Student: A histidine flanked by an asparagine and a tyrosine marks this site on a fibroblast growth factor from Percomorphaceae, and an 82-residue minibinder is modelled against it.

The target: MSEGDVMTLPSNSQGDLSRHEPRALTRLHCLNGGYQLRIMPDGSVSGGLLGNDPYDILRRWATNVGEVVLMGENTKKYLAMNKKGRLYGTLTLNDECYFLEKYEENHYNTYRSRNYQWFVALKKNGKPKLGPKADLSQKSVFFLPRSVDGHHAAGETEPQDQTDFCLNHYHTE

The starting binder: MIKDYAAFARFESGVVEGILVAADKDNAVEVIVKAAEKELSIKVEPKPRYNPFSGLPIFKAQVTDKDGNLLPEKAVLILVEL

The predicted pose of the binder on its target:
């Protein structure tokens, strides 16, 4: 059967992600400084303060075992790392947009460029750290993937004012 | 001294929920754990281990229902100084 010639070239367009099961929205809380990873409209990547930053909402797709793509939900820009280790946001899914996601023994995740093996990292001041300067000895590479919808495994849906709930209830002492 | 802390429960499902707590550093762990058990519907197990980067405890925990009964799902509670 000569028809078996499925020779369509693999596409790096958004069409490729249509074959992957989308994952729930997340925020990546960095252990270093407590910033949330965000992708800005101008394509810059930085850490935002804990709160209601709309640019720190990321959509995650598992594209292979231990491999993900992360997109800023509001900017539609994919997180990427270039060959110099700089993080950037891009509207075009390309081979620099793929990250190896690992659940570490401290119960945080690390994300490292599939192409360059360098870690996604934030400095203590919220600026991105260049890939070559980051490694596992640093707090800067550890991210906790917070749920955005407030759902937890006990199953009950939380009220929509969950941010106020977290912020307003625990000024004790 | 009063400091700001966060506590995150990472559930077996992959869900992560958190709270913010201001507490005196001398009893912060007790205050944070009590708040987290209530607000995140968990019960921590004794004998935490310690995060080598932060020095703060990581507790194993189980999910609880509204009445405090243990459910089969497990979690970890991670304490962070902000």
């Amino acid at each position: 059967m000569s028809e078996g010639d499925v020779m369509t070239l693999p596409s790096n367009s958004q069409g490729d992600l249509s074959r992957h099961e989308p994952r729930a929205l997340t925020r990546l809380h960095c252990l270093n400084g407590g910033y949330q990873l965000r992708i800005m409209p101008d394509g810059s990547v930085s850490g935002g303060l804990l709160g209601n930053d709309p640019y720190d909402i990321l959509r995650r797709w598992a594209t292979n075992v231990g491999e993900v793509v992360l997109m800023g939900e509001n900017t539609k820009k994919y997180l990427a790392m270039n060959k110099k280790g700089r993080l950037y946001g891009t509207l075009t899914l390309n081979d620099e947009c793929y990250f190896l996601e690992k659940y570490e023994e401290n119960h945080y995740n690390t994300y490292r460029s599939r192409n360059y093996q360098w870690f996604v990292a934030l400095k203590k001041n919220g600026k991105p750290k260049l890939g070559p300067k980051a490694d596992l000895s640093q707090k800067s590479v550890f991210f906790l993937p917070r749920s955005v919808d407030g759902h937890h495994a006990a199953g009950e849906t939380e009220p929509q004012d969950q941010t106020d709930f977290c912020l307003n209830h625990y000024h004790t002492e | 001294m009063i400091k700001d802390y966060a506590a995150f429960a990472r559930f077996e499902s992959g869900v992560v929920e958190g709270i913010l707590v201001a507490a005196d550093k001398d009893n912060a762990v007790e205050v944070i754990v009590k708040a987290a058990e209530k607000e995140l519907s968990i019960k921590v197990e004794p004998k935490p281990r310690y995060n080598p980067f932060s020095g703060l405890p990581i507790f194993k925990a189980q999910v609880t229902d509204k009445d405090g009964n243990l459910l089969p799902e497990k979690a970890v509670l991670i304490l962070v100084e902000l």

How are the variants compared?

Tutor: Each step mutates the binder, building on the best design so far, and is judged against that design. All structures and binding changes are computed predictions, not measurements.

Student: What comes of Val15 to Ser, Leu20 to Trp and Glu73 to Ile?

Tutor: Val15 rests on the target's His151 and His152, Leu20 on its Leu50 and Leu167, and Glu73 grazes its Ala153. The variant comes out behind in the prediction. Trp20 keeps both leucines, but Ser15 loses the histidines and binder Ile19 leaves target Tyr170; either loss may contribute.

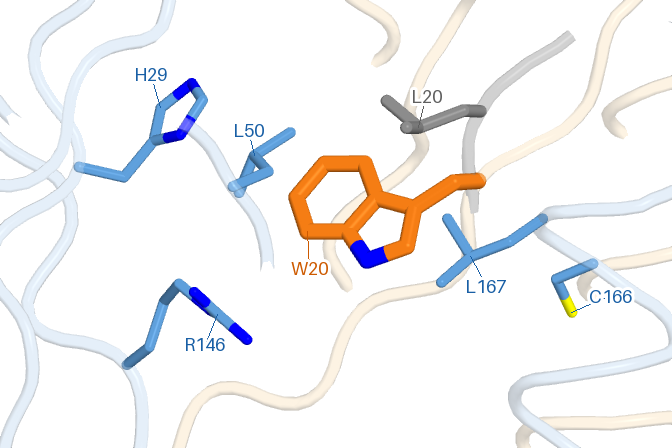
Leu20 to Trp, old side chain gray and new orange, with target His29, Leu50, Arg146, Cys166 and Leu167 in blue. Dashes in these pictures mark polar contacts in a single prediction; some don't hold up in repeat predictions, and the text doesn't count them.

Student: And Val15 to Thr, Phe53 to Thr and Ile78 to Trp?

Tutor: Val15 meets those histidines, loop residue Phe53 lies against target Ser137, Gln138, Lys139 and Phe142, and Ile78 against target His107 and Tyr108. The set is predicted to be very damaging. No reliable bound arrangement emerges, so contacts cannot say why.

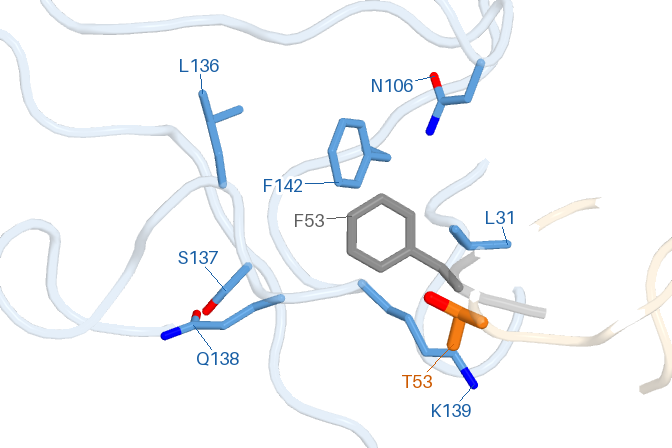
Phe53 to Thr, laid onto the earlier pose, near target Ser137, Gln138, Lys139 and Phe142.

Student: What about Glu17 to Ser alone?

Tutor: Glu17, on the second strand, contacts target Gly150 and His152 and hydrogen-bonds to the His151 backbone. The mutation is predicted to weaken binding. Ser17 bonds to target Asp164 and Phe165 instead, and the binder shifts, breaking Val16's backbone pairing with target Ser147, a plausible cost.

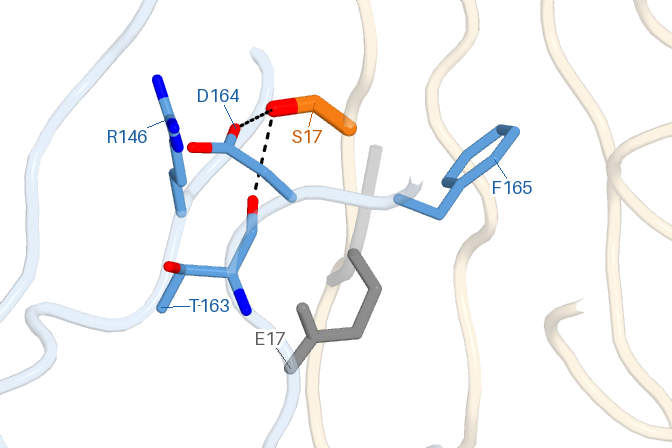
Glu17 to Ser, the old binder laid onto the new pose, near target Asp164 and Phe165.

Student: How does Phe53 to Ile fare?

Tutor: It replaces the ring lying against target Ser137 through Lys139 and Phe142, and comes out far ahead in the prediction, so it is carried forward. Ile53 trades target Gln138 for Leu31, which binder Ser54 also reaches, while binder Asn51 and Ile58 meet target Asn106. A compact, branched hydrophobic side chain probably lets the loop settle closer.

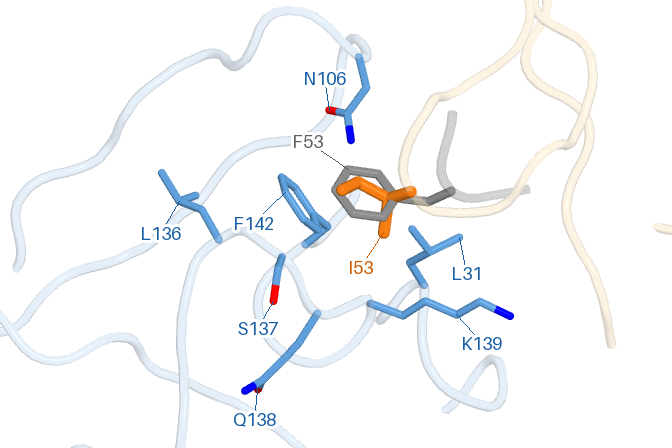
Phe53 to Ile among target Leu31, Asn106, Ser137, Lys139 and Phe142.

Student: What of Ala6 to Leu, Val15 to Thr and Glu17 to Leu?

Tutor: In the best design so far, Ala6 and Glu17 have no lasting contact, and Val15 only brushes target Ser147. The trio is predicted to strengthen binding and is kept. Thr15 rests on target His152, Leu6 skims target His29 and Leu50, and Leu17 skims target Ser147, Gly150 and Asp164. These small contacts may add up.

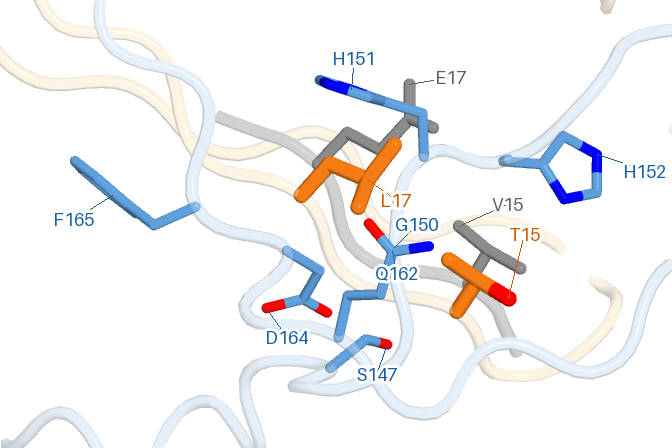
Glu17 to Leu and Val15 to Thr, with target Ser147, Gly150, His152 and Asp164.

Student: And Val31 to Leu, Ile58 to Ser and Thr64 to Ile?

Tutor: The binder's helical Val31 touches target Thr172, Ile58 covers target Asn106 and His107, and Thr64 has no regular partner. This step is predicted to be harmful. Positions 31 and 58 keep only glancing contacts, and binder Arg49 loses its hydrogen bonds, although Ile78 gains target His107. Thinner packing around position 58 may be responsible.

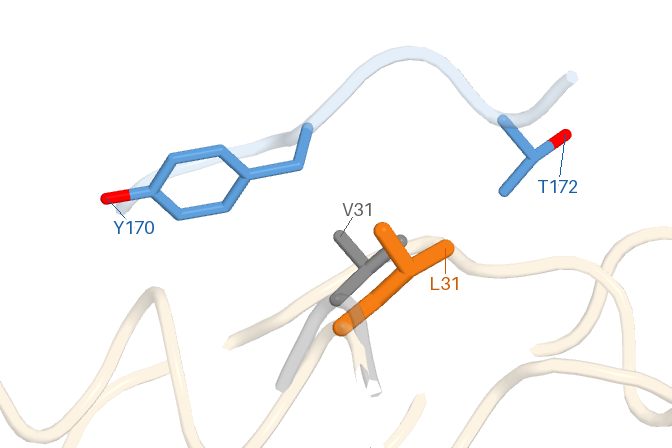
Val31 to Leu beside target Tyr170 and Thr172.

Student: What does reversing one mutation, Thr15 to Val, do?

Tutor: Thr15 sits against target His152. The reversal is predicted to be harmless but no better, so Thr15 stays. Val15 merely grazes target Ser147, which suggests that the earlier gain owes more to Leu6, Leu17 or both.

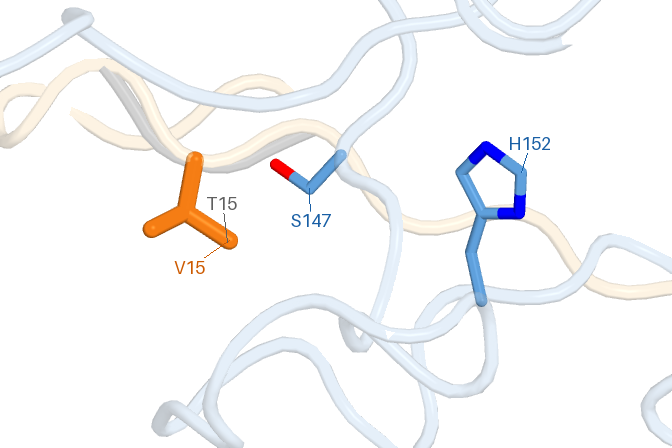
Thr15 to Val, with target Ser147 and His152.

Student: How about Leu20 to Val, Asn27 to Tyr and Arg49 to Asn?

Tutor: Leu20 pairs backbones with target Asn168, Asn27 has no stable contact, and Arg49 hydrogen-bonds to target His107 and the Glu105 backbone. The variant comes out level in the prediction and is not kept. Val20 pairs with target Cys166, Tyr27 reaches target Thr172, and Asn49 loses both bonds, which seem dispensable or compensated.

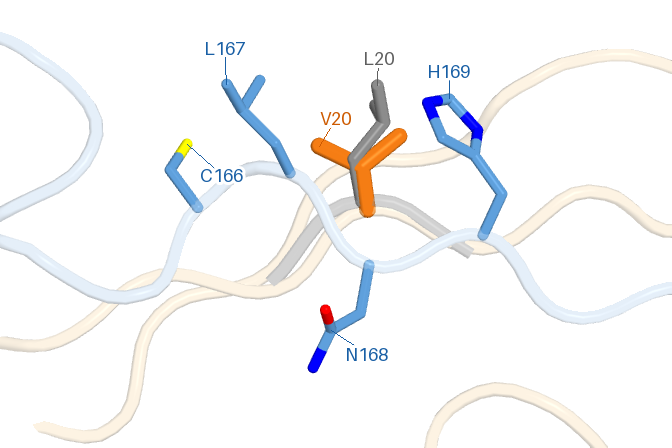
Leu20 to Val along target Cys166, Leu167, Asn168 and His169.

Student: What happens with Gly18 to Ser?

Tutor: Gly18, in the second strand, pairs its backbone with target Cys166. Serine is predicted to weaken binding greatly. That pairing disappears, the binder moves, and Val16 loses target Arg146 and its pairing with Ser147. There is probably little room for a side chain where the backbones meet.

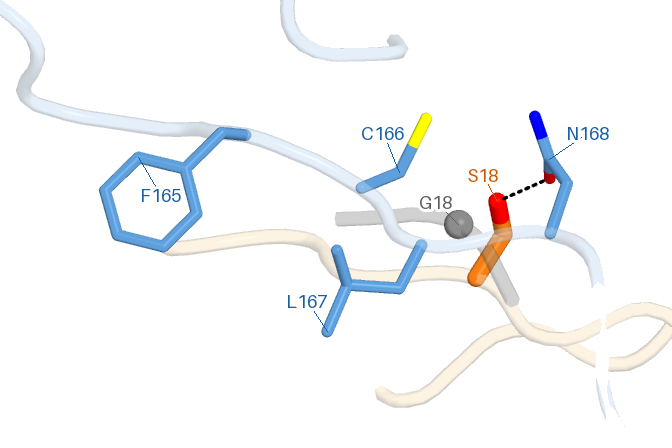
Gly18 to Ser beside target Phe165, Cys166, Leu167 and Asn168.

Student: And Leu20 to Gln?

Tutor: Leu20 has that backbone bond to target Asn168. Glutamine is predicted to be tolerated, without gain. It makes no persistent contact, so this position apparently contributes little.

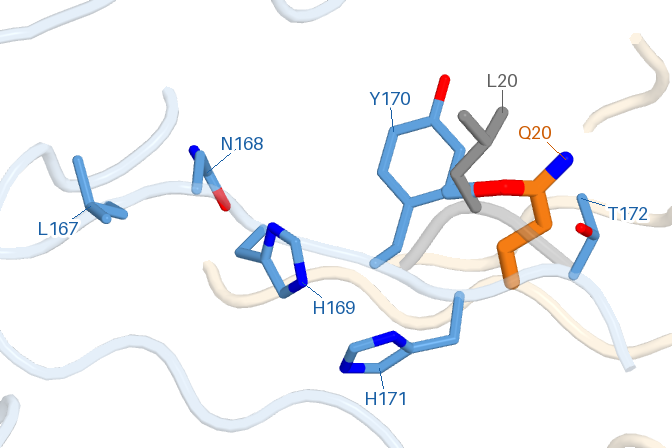
Leu20 to Gln near target Leu167, Asn168, His169 and Tyr170.

Student: What follows from Ile19 to Ala, Asn27 to Asp and Arg49 to Lys?

Tutor: Ile19 brushes target Cys166 and Asn168, Asn27 is unengaged, and Arg49 bonds to target Glu105 and His107. Predicted binding is about unchanged, and nothing is kept. Ala19 skims target Phe165 and Cys166, binder Glu39 gains Cys166, and Lys49 loses the bonds, again suggesting they are optional.

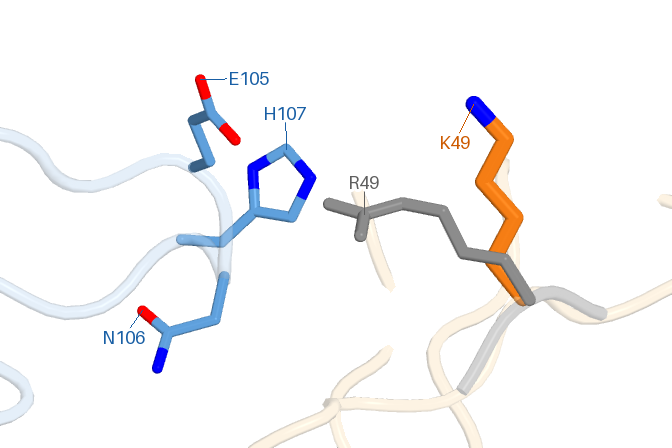
Arg49 to Lys, with target Glu105, Asn106 and His107.

Student: What about Arg10 to Met, Val16 to Ala and Glu39 to Gln?

Tutor: Arg10, on the first strand, lies across target Tyr103 and Pro145 and bonds to Asn109 and the His107 backbone. Val16 holds target Pro145 through Ser147, and Glu39 bonds to target Tyr170. The variant comes out far behind in the prediction, with no dependable placement. Altering three anchors together may be too much, but their shares are unknown.

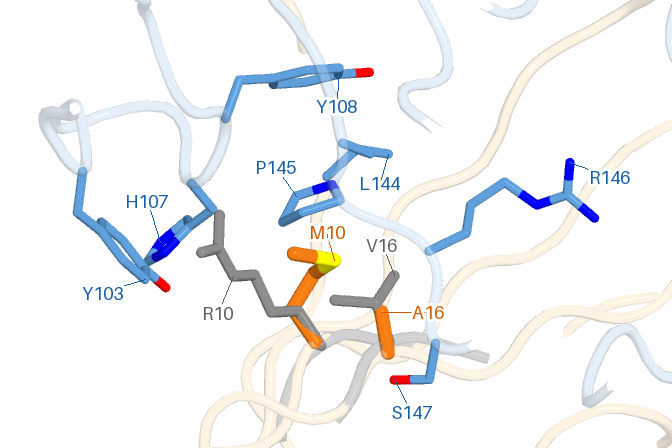
Val16 to Ala and Arg10 to Met, laid onto the earlier pose, near target Tyr103, His107, Pro145 and Ser147.

Student: How does Leu20 to Ile do?

Tutor: Leu20 again offers its backbone to target Asn168. The swap is predicted to be harmless, and leucine stays. Ile20 keeps that bond, adds one to target Tyr170 and touches Leu167 and His169, so extra contacts need not improve predicted binding.

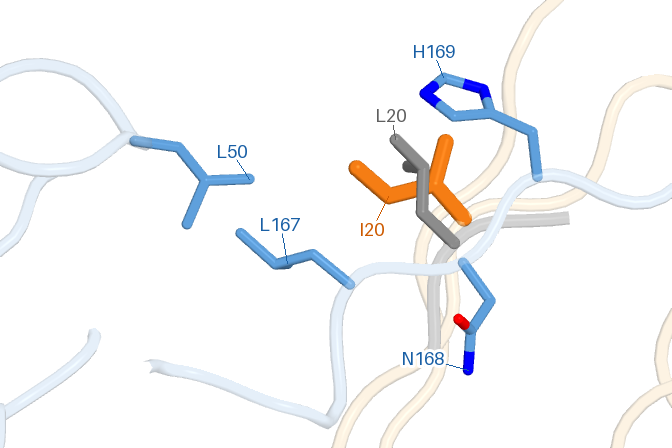
Leu20 to Ile, with target Leu50, Leu167, Asn168 and His169.

Student: And Glu39 to Met, Glu73 to Ser and Ile78 to Phe?

Tutor: Glu39 hydrogen-bonds to target Tyr170 and Glu73 to target His152, while Ile78 nestles against target Tyr108 and Leu144. The combination is predicted to be very harmful. Both bonds vanish, though Met39 lies on target Asn168 and Tyr170 and Phe78 keeps its neighbours. The binder shifts, perhaps through lost polar anchoring or the ring's bulk.

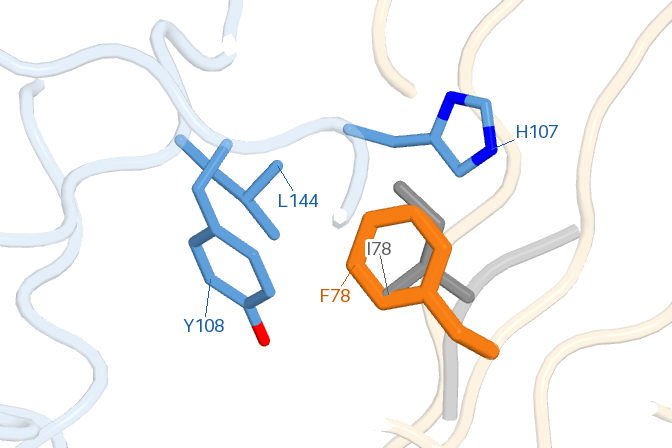
Ile78 to Phe beside target His107, Tyr108 and Leu144.

Student: What of Val16 to Thr, Leu17 to Tyr and Ala22 to Leu?

Tutor: Val16 and Ala22 pair backbones with target Ser147 and Tyr170 respectively, while Leu17 makes only light contacts. This step is predicted to weaken binding sharply. In a shifted pose, Thr16 bonds to the target's Pro145 backbone, Tyr17 meets its His152, and Leu22 disengages. Losing the pairing at both ends of this stretch is a likely cause.

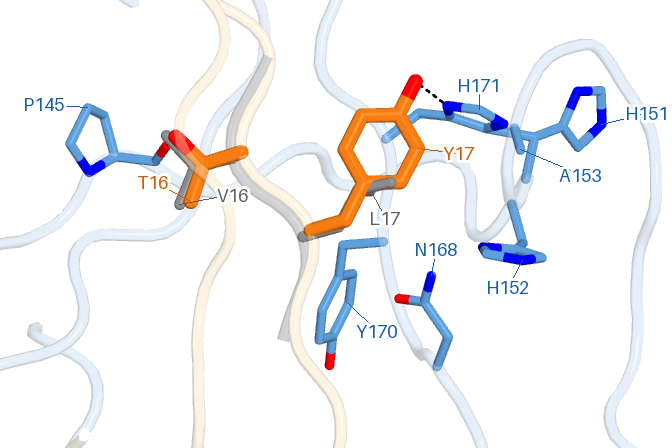
Leu17 to Tyr and Val16 to Thr, the old binder laid onto the new pose, with target Pro145, His152 and Tyr170.

Student: How about Leu6 to Ala, Arg49 to Glu and Tyr50 to Arg?

Tutor: Leu6 grazes target His29 and Leu50, Arg49 bonds to target Glu105 and His107, and binder Tyr50 has no firm contact. The variant comes out far behind in the prediction. Ala6 and Glu49 only brush the target, Arg50 finds no partner, and binder Asn51 leaves target Asn106. Since asparagine and lysine appear tolerated at 49, repulsion from Glu105 is likelier than the lost bonds, though the other mutations may matter.

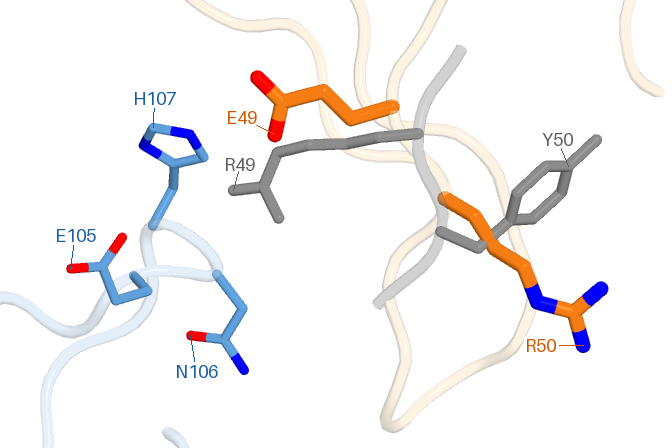
Arg49 to Glu and Tyr50 to Arg near target Glu105, Asn106 and His107.

Student: And Leu20 to Pro, Glu73 to Asp and Ile78 to Val?

Tutor: Leu20 bonds to target Asn168, Glu73 to target His152, and Ile78 contacts target Tyr108 and Leu144. The set is predicted to be damaging. Val78 keeps its partners, but both bonds go, Pro20 meets target Phe165, and the repositioned binder picks up target Glu156. Proline lacks a backbone amide hydrogen and may distort the strand.

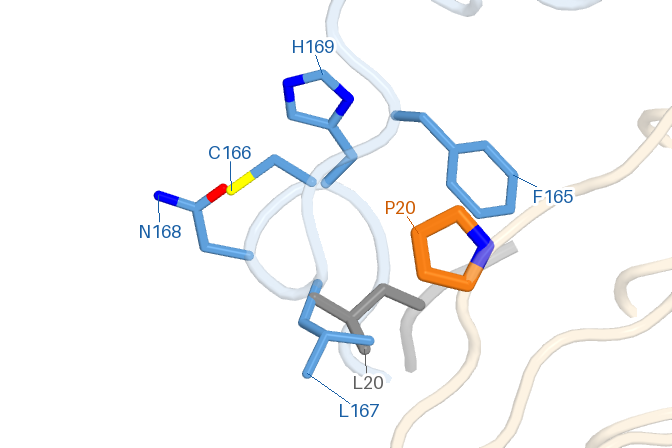
Leu20 to Pro along target Phe165, Cys166, Leu167 and Asn168.

Student: What comes of Asp4 to Thr, Val16 to Met and Ala23 to Glu?

Tutor: Asp4 skims target His169, Ala23 skims target Tyr170 and Thr172, and Val16 holds target Pro145 through Ser147. These mutations are predicted to be very harmful. Thr4 loses contact and Glu23 stays peripheral. Met16 spreads over target Leu144 through Arg146 without bonding to Ser147, so its length may push the backbones apart.

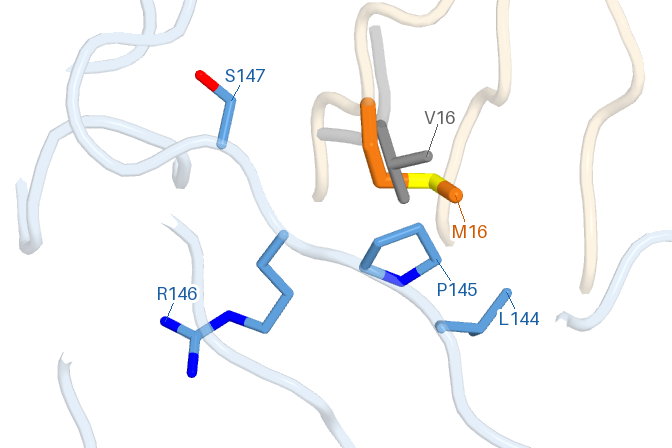
Val16 to Met, with target Leu144, Pro145, Arg146 and Ser147.

Student: Which design is best overall?

Tutor: The one carrying Phe53 to Ile, Ala6 to Leu, Val15 to Thr and Glu17 to Leu. It comes out far ahead of the start in the prediction, with a confidently modelled interface.

Its sequence: MIKDYLAFARFESGTVLGILVAADKDNAVEVIVKAAEKELSIKVEPKPRYNPISGLPIFKAQVTDKDGNLLPEKAVLILVEL

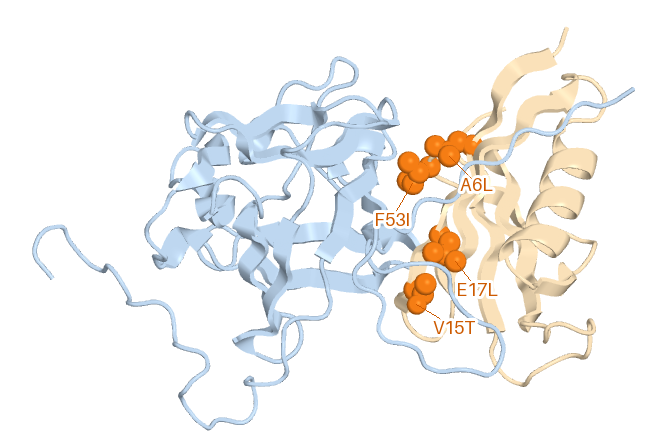
The final complex, target pale blue and binder pale orange, with side chains that differ from the start as orange spheres.

Student: So what does this target want from a binder?

Tutor: The predictions most clearly favor isoleucine over phenylalanine at 53, against target Leu31 and Phe142, and glycine over serine at 18, against target Cys166. They also favor a second strand whose backbone stays paired, with compact Val16 at target Ser147 and small Ala22 at target Tyr170.

On the weaker evidence of combined mutations, they favor leucine at 6, 17 or both, hydrogen bonds from Arg10 and Glu39 to target Asn109 and Tyr170, and aliphatic Ile58 and Ile78 around target Asn106 through Tyr108. Positions 15, 20, 27 and 49 allow some variety. The mutations to avoid are those that disturb strand pairing, probably including methionine at 16 and proline at 20, and possibly an acid at 49 or an aromatic ring at 78.